# Side-chain requirements of an antibody interface with AlpA

The site considered here, on the prophage CP4-57 regulatory protein AlpA of Gammaproteobacteria, posed a problem of mixed chemistry. Its helices and loops placed arginines and glutamates beside aliphatic side chains, so a binder had to cover nonpolar surface while accommodating charges of both signs. Mutations in an antibody Fv were assessed in turn, each against the best variant so far, termed the working design. All structures and binding outcomes were computed predictions, not measurements.

Target sequence: MKIQTTTFIPVQRKPKDRLVRERECRAITGLARQRRWELEKQGKFPKRVYLGKRSVAWRLSDLEKWIEEVSENGLI

Starting Fv: VH: QITLKESGPTLVKPTQTLTLTCTFSGFSPSGSIVHDSWIRQPPGKALEWLALINPYGGAVNNPSLKSRLTVTKDTSKNQVVLTMTNMDPVDTATYYCARLDILTQDEYWGQGTLVTVSS VL: DIQMTQSPSSLSTSVGDRVTITCRASQGINKDLAWYQQKPGKAPKLLIYEASSLASGVASRFSGSGSGTDFTFTISSLQPEDVATYFCQQSYTPRRTFGQGTKLEIK

Modelled complex:
């Protein structure tokens, strides 16, 4: 639960939901690829979105929700 | 040219709230995917990680301290702020901020600031 | 918490010698392990990330290996400037934990 710091919920400032790729996913979550895959198999990490071939991504909103859950519950 | 600087009080009384600010200089404003951390080290003891904050302000705190810690990020000021409530003499330590650049895997640390908690 | 146990706690050896430090995790952490060097009065410096990858600008005499629970840090030929305390750190979970450190001295 975080109060908006300088711009209250007029978070039109925040980017719309988007897909993020591997490097950004690592920056957002702080977790390496193998650990995220282990958690996903356990239902404890957002499922990846396939963009075809070997391209994967995650929804930013799913990652942000996951961060909040980890911060509140101390899970992992 | 790349620097991190911790600032805040060096002496705090028990029960008071500590606020430390990490100011980042020399980083490209638009090119970096980073995550930032606060770490402390009591004199002569091991490093203890306190918190990690991502580029969008999402933070994960050390669960042994979670109710006492708040970490926020102000990208317009190039700052990350640690707030720690109800300080106790056992919290006496050198406090560091650090930044990891995810793309380069370069990690930068501030010089640290010693915070002493005593009556 | 994942506990990181280093061995030895201190080590005294000669310039030019090979130095080996080990780190054991209380559970499997894949290769999510880093090694840091800390000189007296200074902040830690990252040497090795992901168990075996050398950080930018770090001398090639430093190396790391291992996965799972057992990890090794090596200095192939000790130099005078390598006197420091060395720490391992796991990043397998968002809450990082550090080893207790290994103090390296020159005889």
């Amino acid at each position: 639960m975080k109060i908006q710091t300088t711009t209250f919920i007029p978070v039109q400032r925040k980017p719309k939901d988007r897909l993020v790729r591997e490097r950004e996913c690592r920056a957002i979550t702080g977790l390496a690829r193998q650990r995220r895959w282990e958690l996903e198999k356990q239902g404890k990490f957002p499922k990846r979105v396939y963009l075809g071939k070997r391209s994967v991504a995650w929804r930013l909103s799913d990652l942000e929700k996951w961060i909040e859950e980890v911060s509140e519950n101390g899970l992992i | 040219q790349i620097t991190l600087k911790e600032s805040g009080p060096t002496l705090v009384k028990p029960t008071q709230t500590l606020t430390l600010t990490c100011t980042f200089s020399g980083f490209s404003p638009s090119g970096s995917i980073v995550h930032d951390s606060w770490i402390r080290q009591p004199p002569g003891k091991a490093l203890e990680w306190l918190a990690l904050i991502n580029p969008y302000g999402g933070a994960v705190n050390n669960p042994s301290l979670k109710s006492r810690l708040t970490v926020t990020k102000d990208t317009s000021k190039n700052q990350v702020v640690l707030t720690m409530t109800n300080m106790d003499p056992v919290d006496t330590a050198t406090y560091y901020c650090a930044r990891l650049d995810i793309l380069t895997q370069d990690e930068y640390w501030g010089q640290g600031t010693l915070v002493t908690v005593s009556s | 918490d994942i506990q990181m146990t280093q061995s030895p706690s201190s080590l005294s050896t000669s310039v030019g010698d090979r130095v080996t430090i080990t780190c054991r995790a209380s559970q499997g952490i894949n290769k999510d392990l880093a090694w840091y060097q800390q000189k007296p009065g200074k902040a830690p410096k990252l040497l090795i990330y992901e168990a075996s990858s050398l950080a930018s600008g770090v001398a090639s005499r430093f190396s790391g290996s291992g996965s799972g629970t057992d990890f090794t840090f090596t200095i192939s030929s000790l130099q005078p400037e390598d006197v420091a305390t060395y720490f391992c750190q796991q990043s397998y979970t968002p809450r990082r934990t550090f080893g207790q450190g290994t103090k390296l001295e020159i005889k």

Residues are numbered sequentially along each chain, not by an antibody convention, and those of the binder are marked heavy or light.

## 1. Arginine in place of heavy Ile33

Predicted affinity declined with arginine in place of heavy Ile33. The isoleucine, in CDR-H1, had rested against target Glu24 and Ala27, whereas the variant could not be placed reliably. Although the glutamate offered an opposite charge, a long, strongly hydrated side chain may have fitted poorly where a compact nonpolar one had sat.

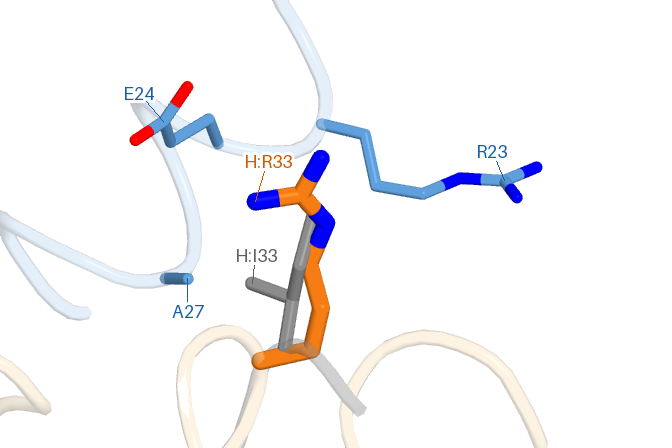
Arginine (orange) in place of heavy Ile33 (gray), with target Arg23, Glu24 and Ala27 in blue. Each close-up shows one of several predicted models, with close polar atoms joined by dashes; the text counts only contacts that most of the models share.

## 2. Alanine in place of light Ser91

Following the introduction of alanine in place of light Ser91, the complex showed impaired binding in the model. This CDR-L3 serine had only grazed target Gly30 and Leu31, and without its hydroxyl the binding geometry became uncertain. Such marginal contacts did not explain the loss.

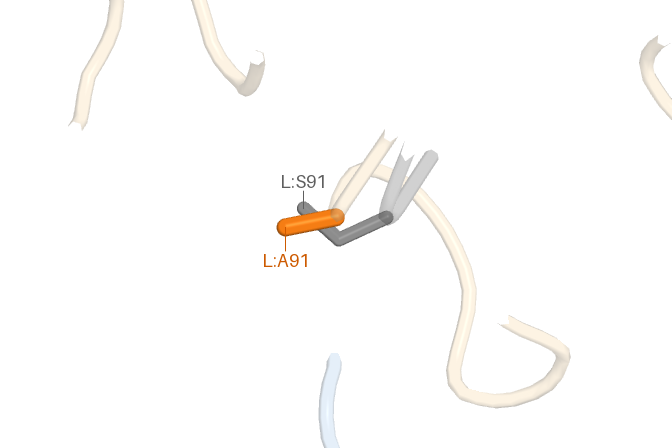
Alanine in place of light Ser91, superimposed on the earlier design's pose.

## 3. Aspartate in place of heavy Leu103

According to the model, aspartate in place of heavy Leu103 likely enhanced binding. The CDR-H3 leucine had merely lain against target Arg23, whereas aspartate formed a salt bridge with it. Adding a complementary charge at little change in size probably accounted for the gain, and the mutation entered the working design.

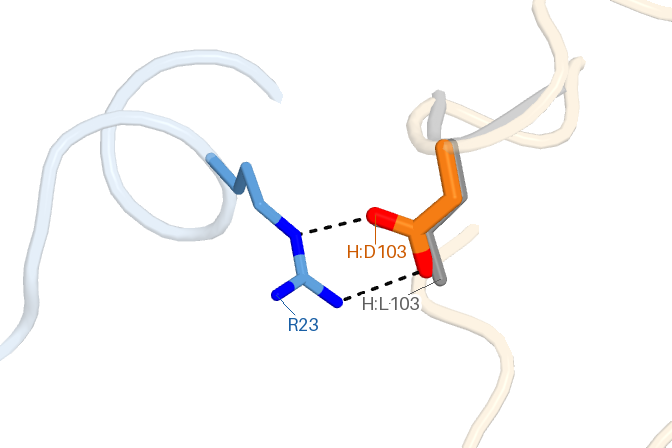
Aspartate in place of heavy Leu103, beside target Arg23.

## 4. Phenylalanine in place of heavy Tyr56

With phenylalanine in place of heavy Tyr56, the Fv was expected to bind less well. The CDR-H2 tyrosine had hydrogen-bonded to target Arg18 and Glu24 while covering target Ile28 and Leu60. Phenylalanine, lacking the hydroxyl, only leaned on Arg18 and Ile28, and heavy Asn54 also lost its bond to the target Ile28 backbone. An aromatic ring alone appeared insufficient.

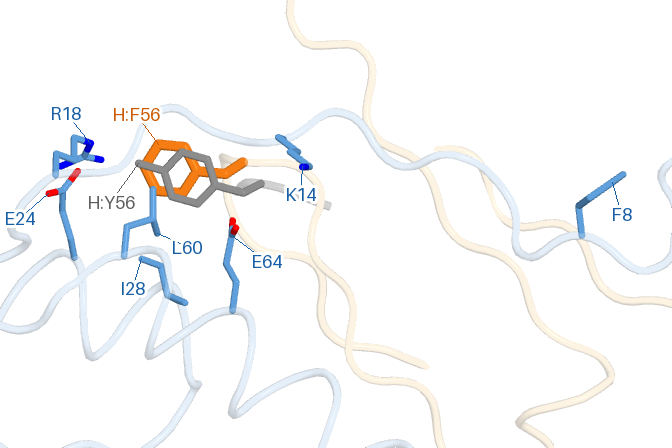
Phenylalanine in place of heavy Tyr56, with target residues including Arg18, Glu24, Ile28 and Leu60.

## 5. Histidine in place of heavy Tyr56

Computed affinity improved with histidine in place of heavy Tyr56, and this mutation was retained. The imidazole, which can both donate and accept hydrogen bonds, preserved the bonds to target Arg18 and Glu24 and the packing against target Ile28 and Leu60. Heavy Pro55 now also reached Ile28, suggesting that the smaller ring let the loop settle closer.

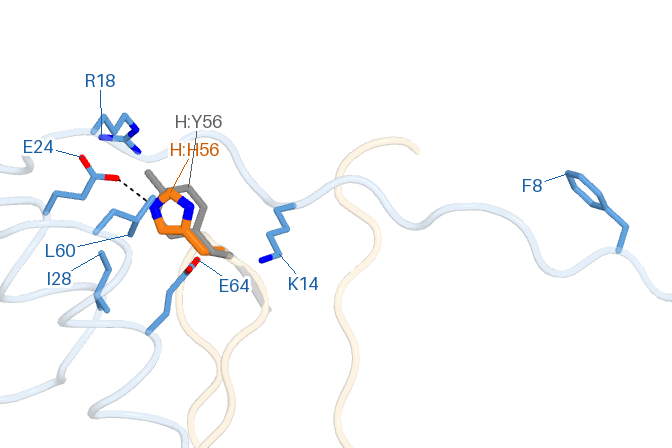
Histidine in place of heavy Tyr56, near target Arg18, Glu24, Ile28 and Leu60.

## 6. Tyrosine in place of heavy His35

Once tyrosine stood in place of heavy His35, modelled binding was impaired. The CDR-H1 histidine had hydrogen-bonded to the backbone of target Ala27; tyrosine touched that residue without bonding, and light Pro94 lost contact with target Ile76. The longer side chain presumably carried its polar group out of position.

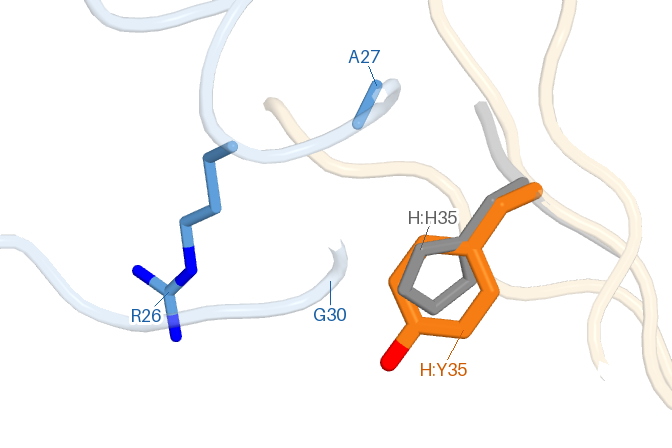
Tyrosine in place of heavy His35, with target Arg26, Ala27 and Gly30.

## 7. Leucine in place of heavy His56

The model indicated that leucine in place of heavy His56 likely diminished binding. Leucine still met target Ile28 and Leu60 but could not hydrogen-bond to target Arg18 or Glu24. Elsewhere, heavy Pro63 reached target Gly74, while heavy Ile102 parted from target Arg23. As with phenylalanine, nonpolar contact seemed a poor substitute for the polar bonds.

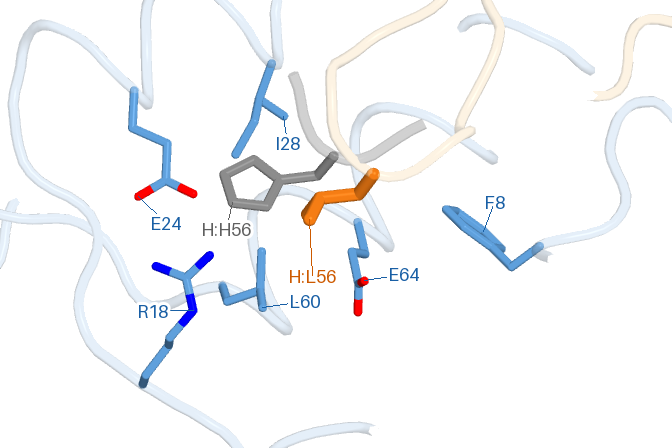
Leucine in place of heavy His56, near target Arg18, Glu24, Ile28 and Leu60.

## 8. Glutamate in place of heavy His56

With glutamate in place of heavy His56, the Fv was predicted to bind worse. Packing on target Ile28 and Leu60 persisted and a salt bridge formed with target Arg18, but the bond to target Glu24 disappeared, as did the contact of light Pro94 with target Ile76. The carboxylate lay near target Glu24 and Glu64, whose repulsion probably outweighed the new ion pair.

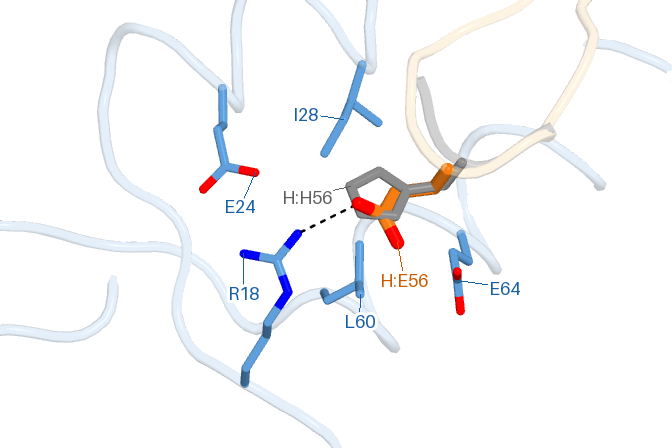
Glutamate in place of heavy His56, with target Arg18, Glu24, Ile28, Leu60 and Glu64.

## 9. Glutamate in place of light Arg96

Predicted affinity fell far below that of the working design with glutamate in place of light Arg96. The CDR-L3 arginine had donated a hydrogen bond to the backbone of target Gly30. A carboxylate cannot serve a backbone carbonyl in this way, which may be why no dependable complex emerged.

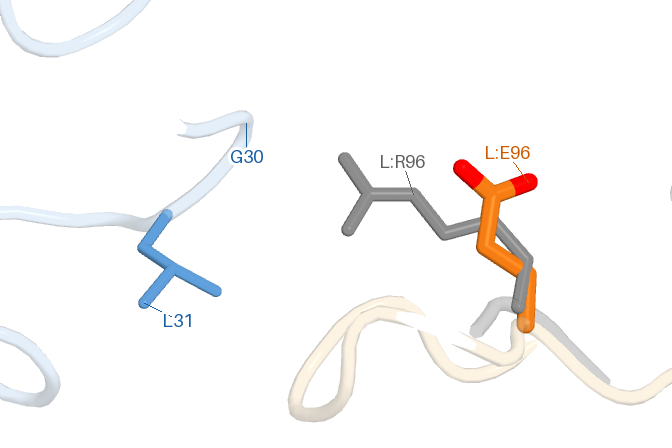
Glutamate in place of light Arg96, overlaid on the earlier pose with target Gly30 and Leu31.

## 10. Glutamate in place of light Asn30

Following the introduction of glutamate in place of light Asn30, computed binding was severely impaired. The CDR-L1 asparagine had lain against target Gln34 and hydrogen-bonded to both it and target Glu38. The variant's placement was unresolved, but repulsion from Glu38 offered a reasonable explanation.

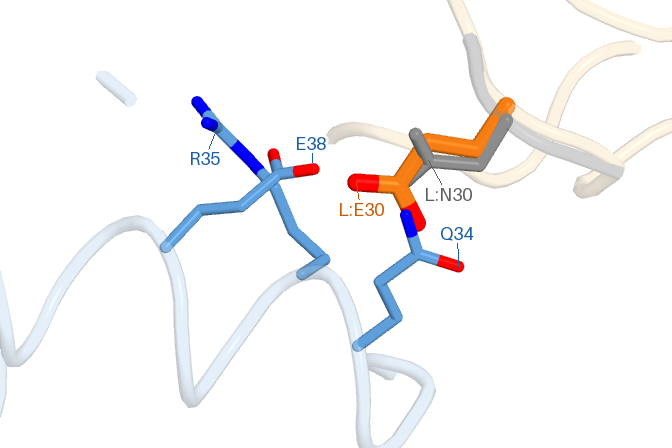
Glutamate in place of light Asn30, overlaid on the earlier pose with target Gln34, Arg35 and Glu38.

## 11. Isoleucine in place of light Ser91

By the model's account, isoleucine in place of light Ser91 likely diminished binding greatly. No trustworthy arrangement was obtained, and the serine's glancing contact with target Gly30 and Leu31 again explained little. Taken with step 2, the result suggested that both small size and a hydroxyl mattered, perhaps for the shape of CDR-L3.

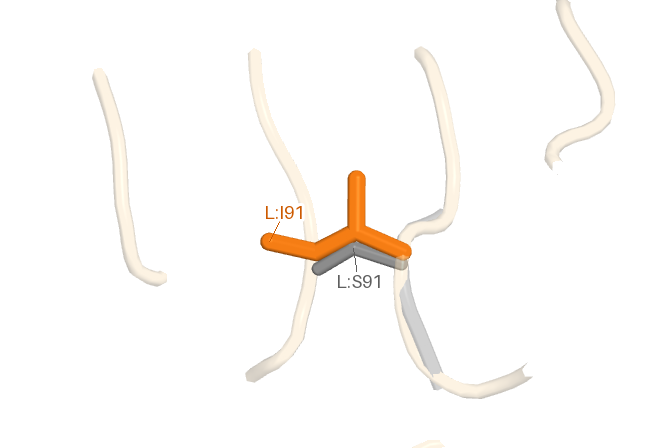
Isoleucine in place of light Ser91, with no target residue near enough to draw.

## 12. Asparagine in place of heavy Gly57

With asparagine in place of heavy Gly57, the Fv was expected to bind about as well as before. Neither residue at this CDR-H2 position engaged the target consistently, although light Tyr92 gained a backbone hydrogen bond to target Arg35. The working design kept glycine.

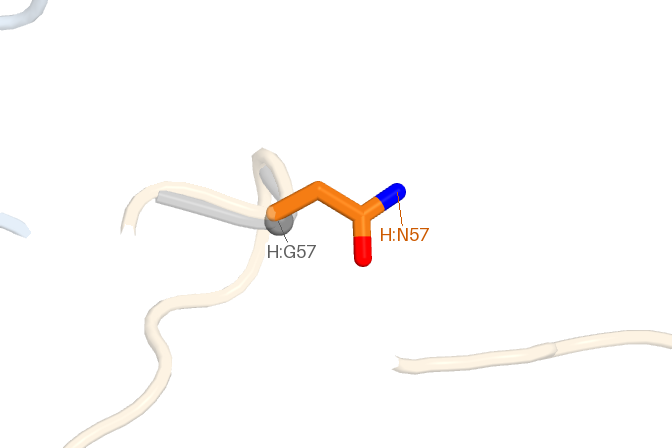
Asparagine in place of heavy Gly57, with no target residue in drawing range.

## 13. Serine in place of heavy Asn54

Computed affinity scarcely changed with serine in place of heavy Asn54. This CDR-H2 position still touched target Ile28 but lost its hydrogen bond to that residue's backbone, while light Arg96 gained packing against target Gly30. The bond was apparently dispensable or compensated, and the mutation was not carried forward.

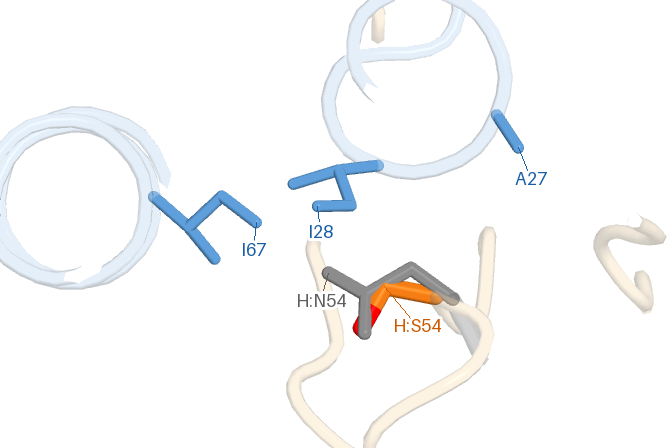
Serine in place of heavy Asn54, with target Ala27, Ile28 and Ile67.

## 14. Tryptophan in place of light Tyr92

After tryptophan was put in place of light Tyr92, the complex showed much weaker predicted binding. The CDR-L3 tyrosine had hydrogen-bonded to target Arg35 and Glu38, whereas tryptophan only pressed against these residues and target Gln34. Light Asn30 also lost its bonds to Gln34 and Glu38, so the bulky indole seemed to disrupt a shared polar network.

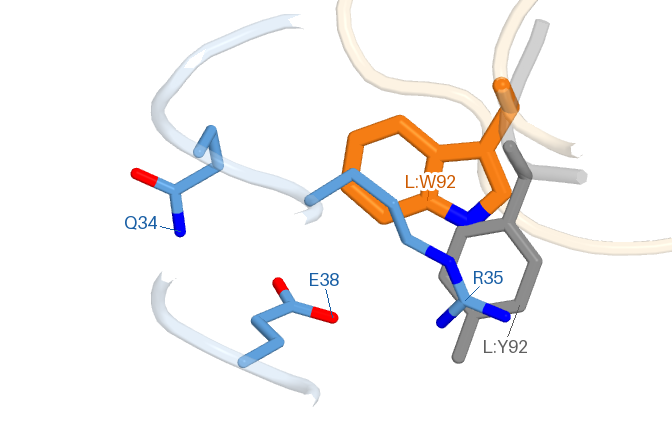
Tryptophan in place of light Tyr92, with target Gln34, Arg35 and Glu38.

## 15. Leucine in place of heavy Val60

In the model, leucine in place of heavy Val60 likely enhanced binding, and it joined the working design. Both side chains at this CDR-H2 position lay against target Ile67 and Val70, so the contacts alone did not explain the gain. The additional methylene may have covered this hydrophobic patch more fully.

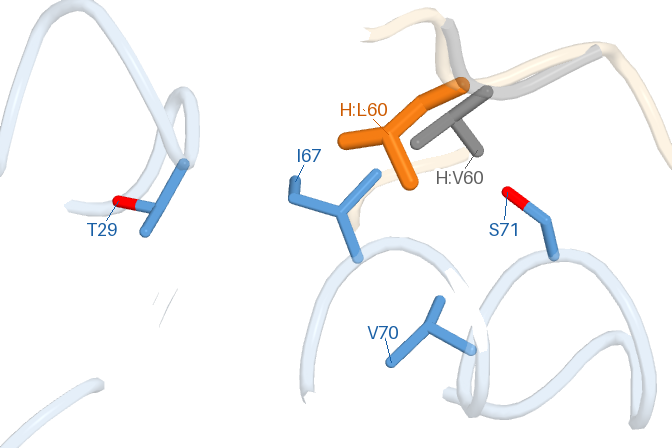
Leucine in place of heavy Val60, with target Thr29, Ile67, Val70 and Ser71.

## 16. Alanine in place of light Arg95

With alanine in place of light Arg95, the Fv was predicted to bind much the same. Neither side chain at this CDR-L3 position made a persistent target contact, and heavy Lys66 lost its bond to the target Glu72 backbone without evident cost. Arginine was retained.

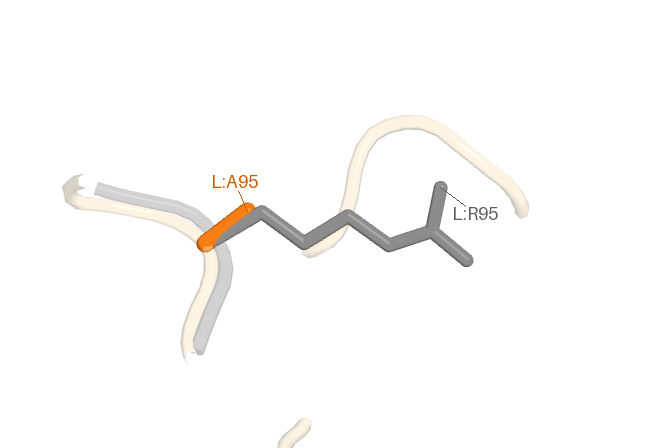
Alanine in place of light Arg95, with no target residue close enough to show.

## 17. Alanine in place of light Pro94

Predicted affinity rose with alanine in place of light Pro94, and the mutation was adopted. The CDR-L3 proline had touched target Leu31, Val70 and Ile76, of which alanine kept only Ile76. Heavy Trp49, Leu60 and Pro63 now gathered around that isoleucine, although light Thr93 left it and heavy Leu60 left target Val70. Removing the ring may have allowed better packing around the end of the target chain.

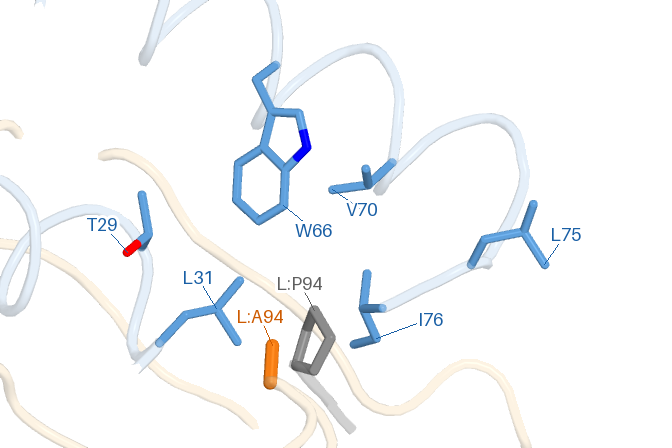
Alanine in place of light Pro94, with target residues including Leu31, Val70 and Ile76.

## The resulting design and the preferences of the site

The best design combined heavy His56, Leu60 and Asp103 with light Ala94, and was predicted to bind far better than the starting Fv.

Final Fv: VH: QITLKESGPTLVKPTQTLTLTCTFSGFSPSGSIVHDSWIRQPPGKALEWLALINPHGGALNNPSLKSRLTVTKDTSKNQVVLTMTNMDPVDTATYYCARLDIDTQDEYWGQGTLVTVSS VL: DIQMTQSPSSLSTSVGDRVTITCRASQGINKDLAWYQQKPGKAPKLLIYEASSLASGVASRFSGSGSGTDFTFTISSLQPEDVATYFCQQSYTARRTFGQGTKLEIK

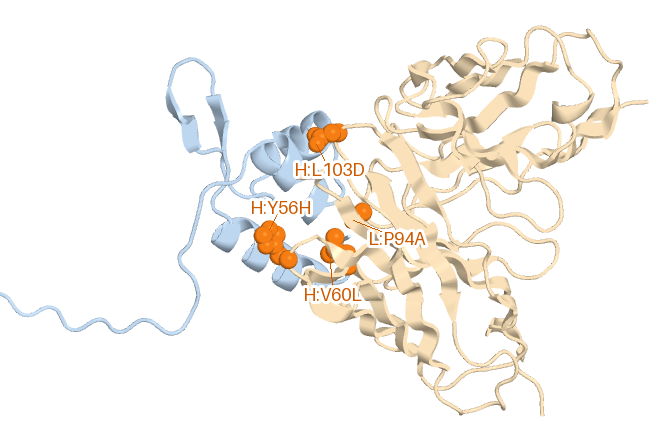
The final complex, with the target pale blue, the binder pale orange and side chains that differ from the start as orange spheres.

On the heavy chain, the predictions favored an acid at position 103 to pair with target Arg23, and a side chain at 56 able to hydrogen-bond to both target Arg18 and Glu24, histidine being the best tried. They preferred isoleucine to arginine at heavy 33, histidine to tyrosine at heavy 35, and leucine to valine at heavy 60, beside target Ile67.

On the light chain, they favored neutral polar Asn30 and Tyr92 opposite target Gln34, Arg35 and Glu38, with light Arg96 as a donor to the target Gly30 backbone. Small residues suited light 91 (serine specifically) and light 94 (alanine, beside target Ile76). The predictions argued against purely nonpolar or acidic residues at heavy 56, and most strongly against glutamate at light 30 or 96 and added bulk at light 91 or 92.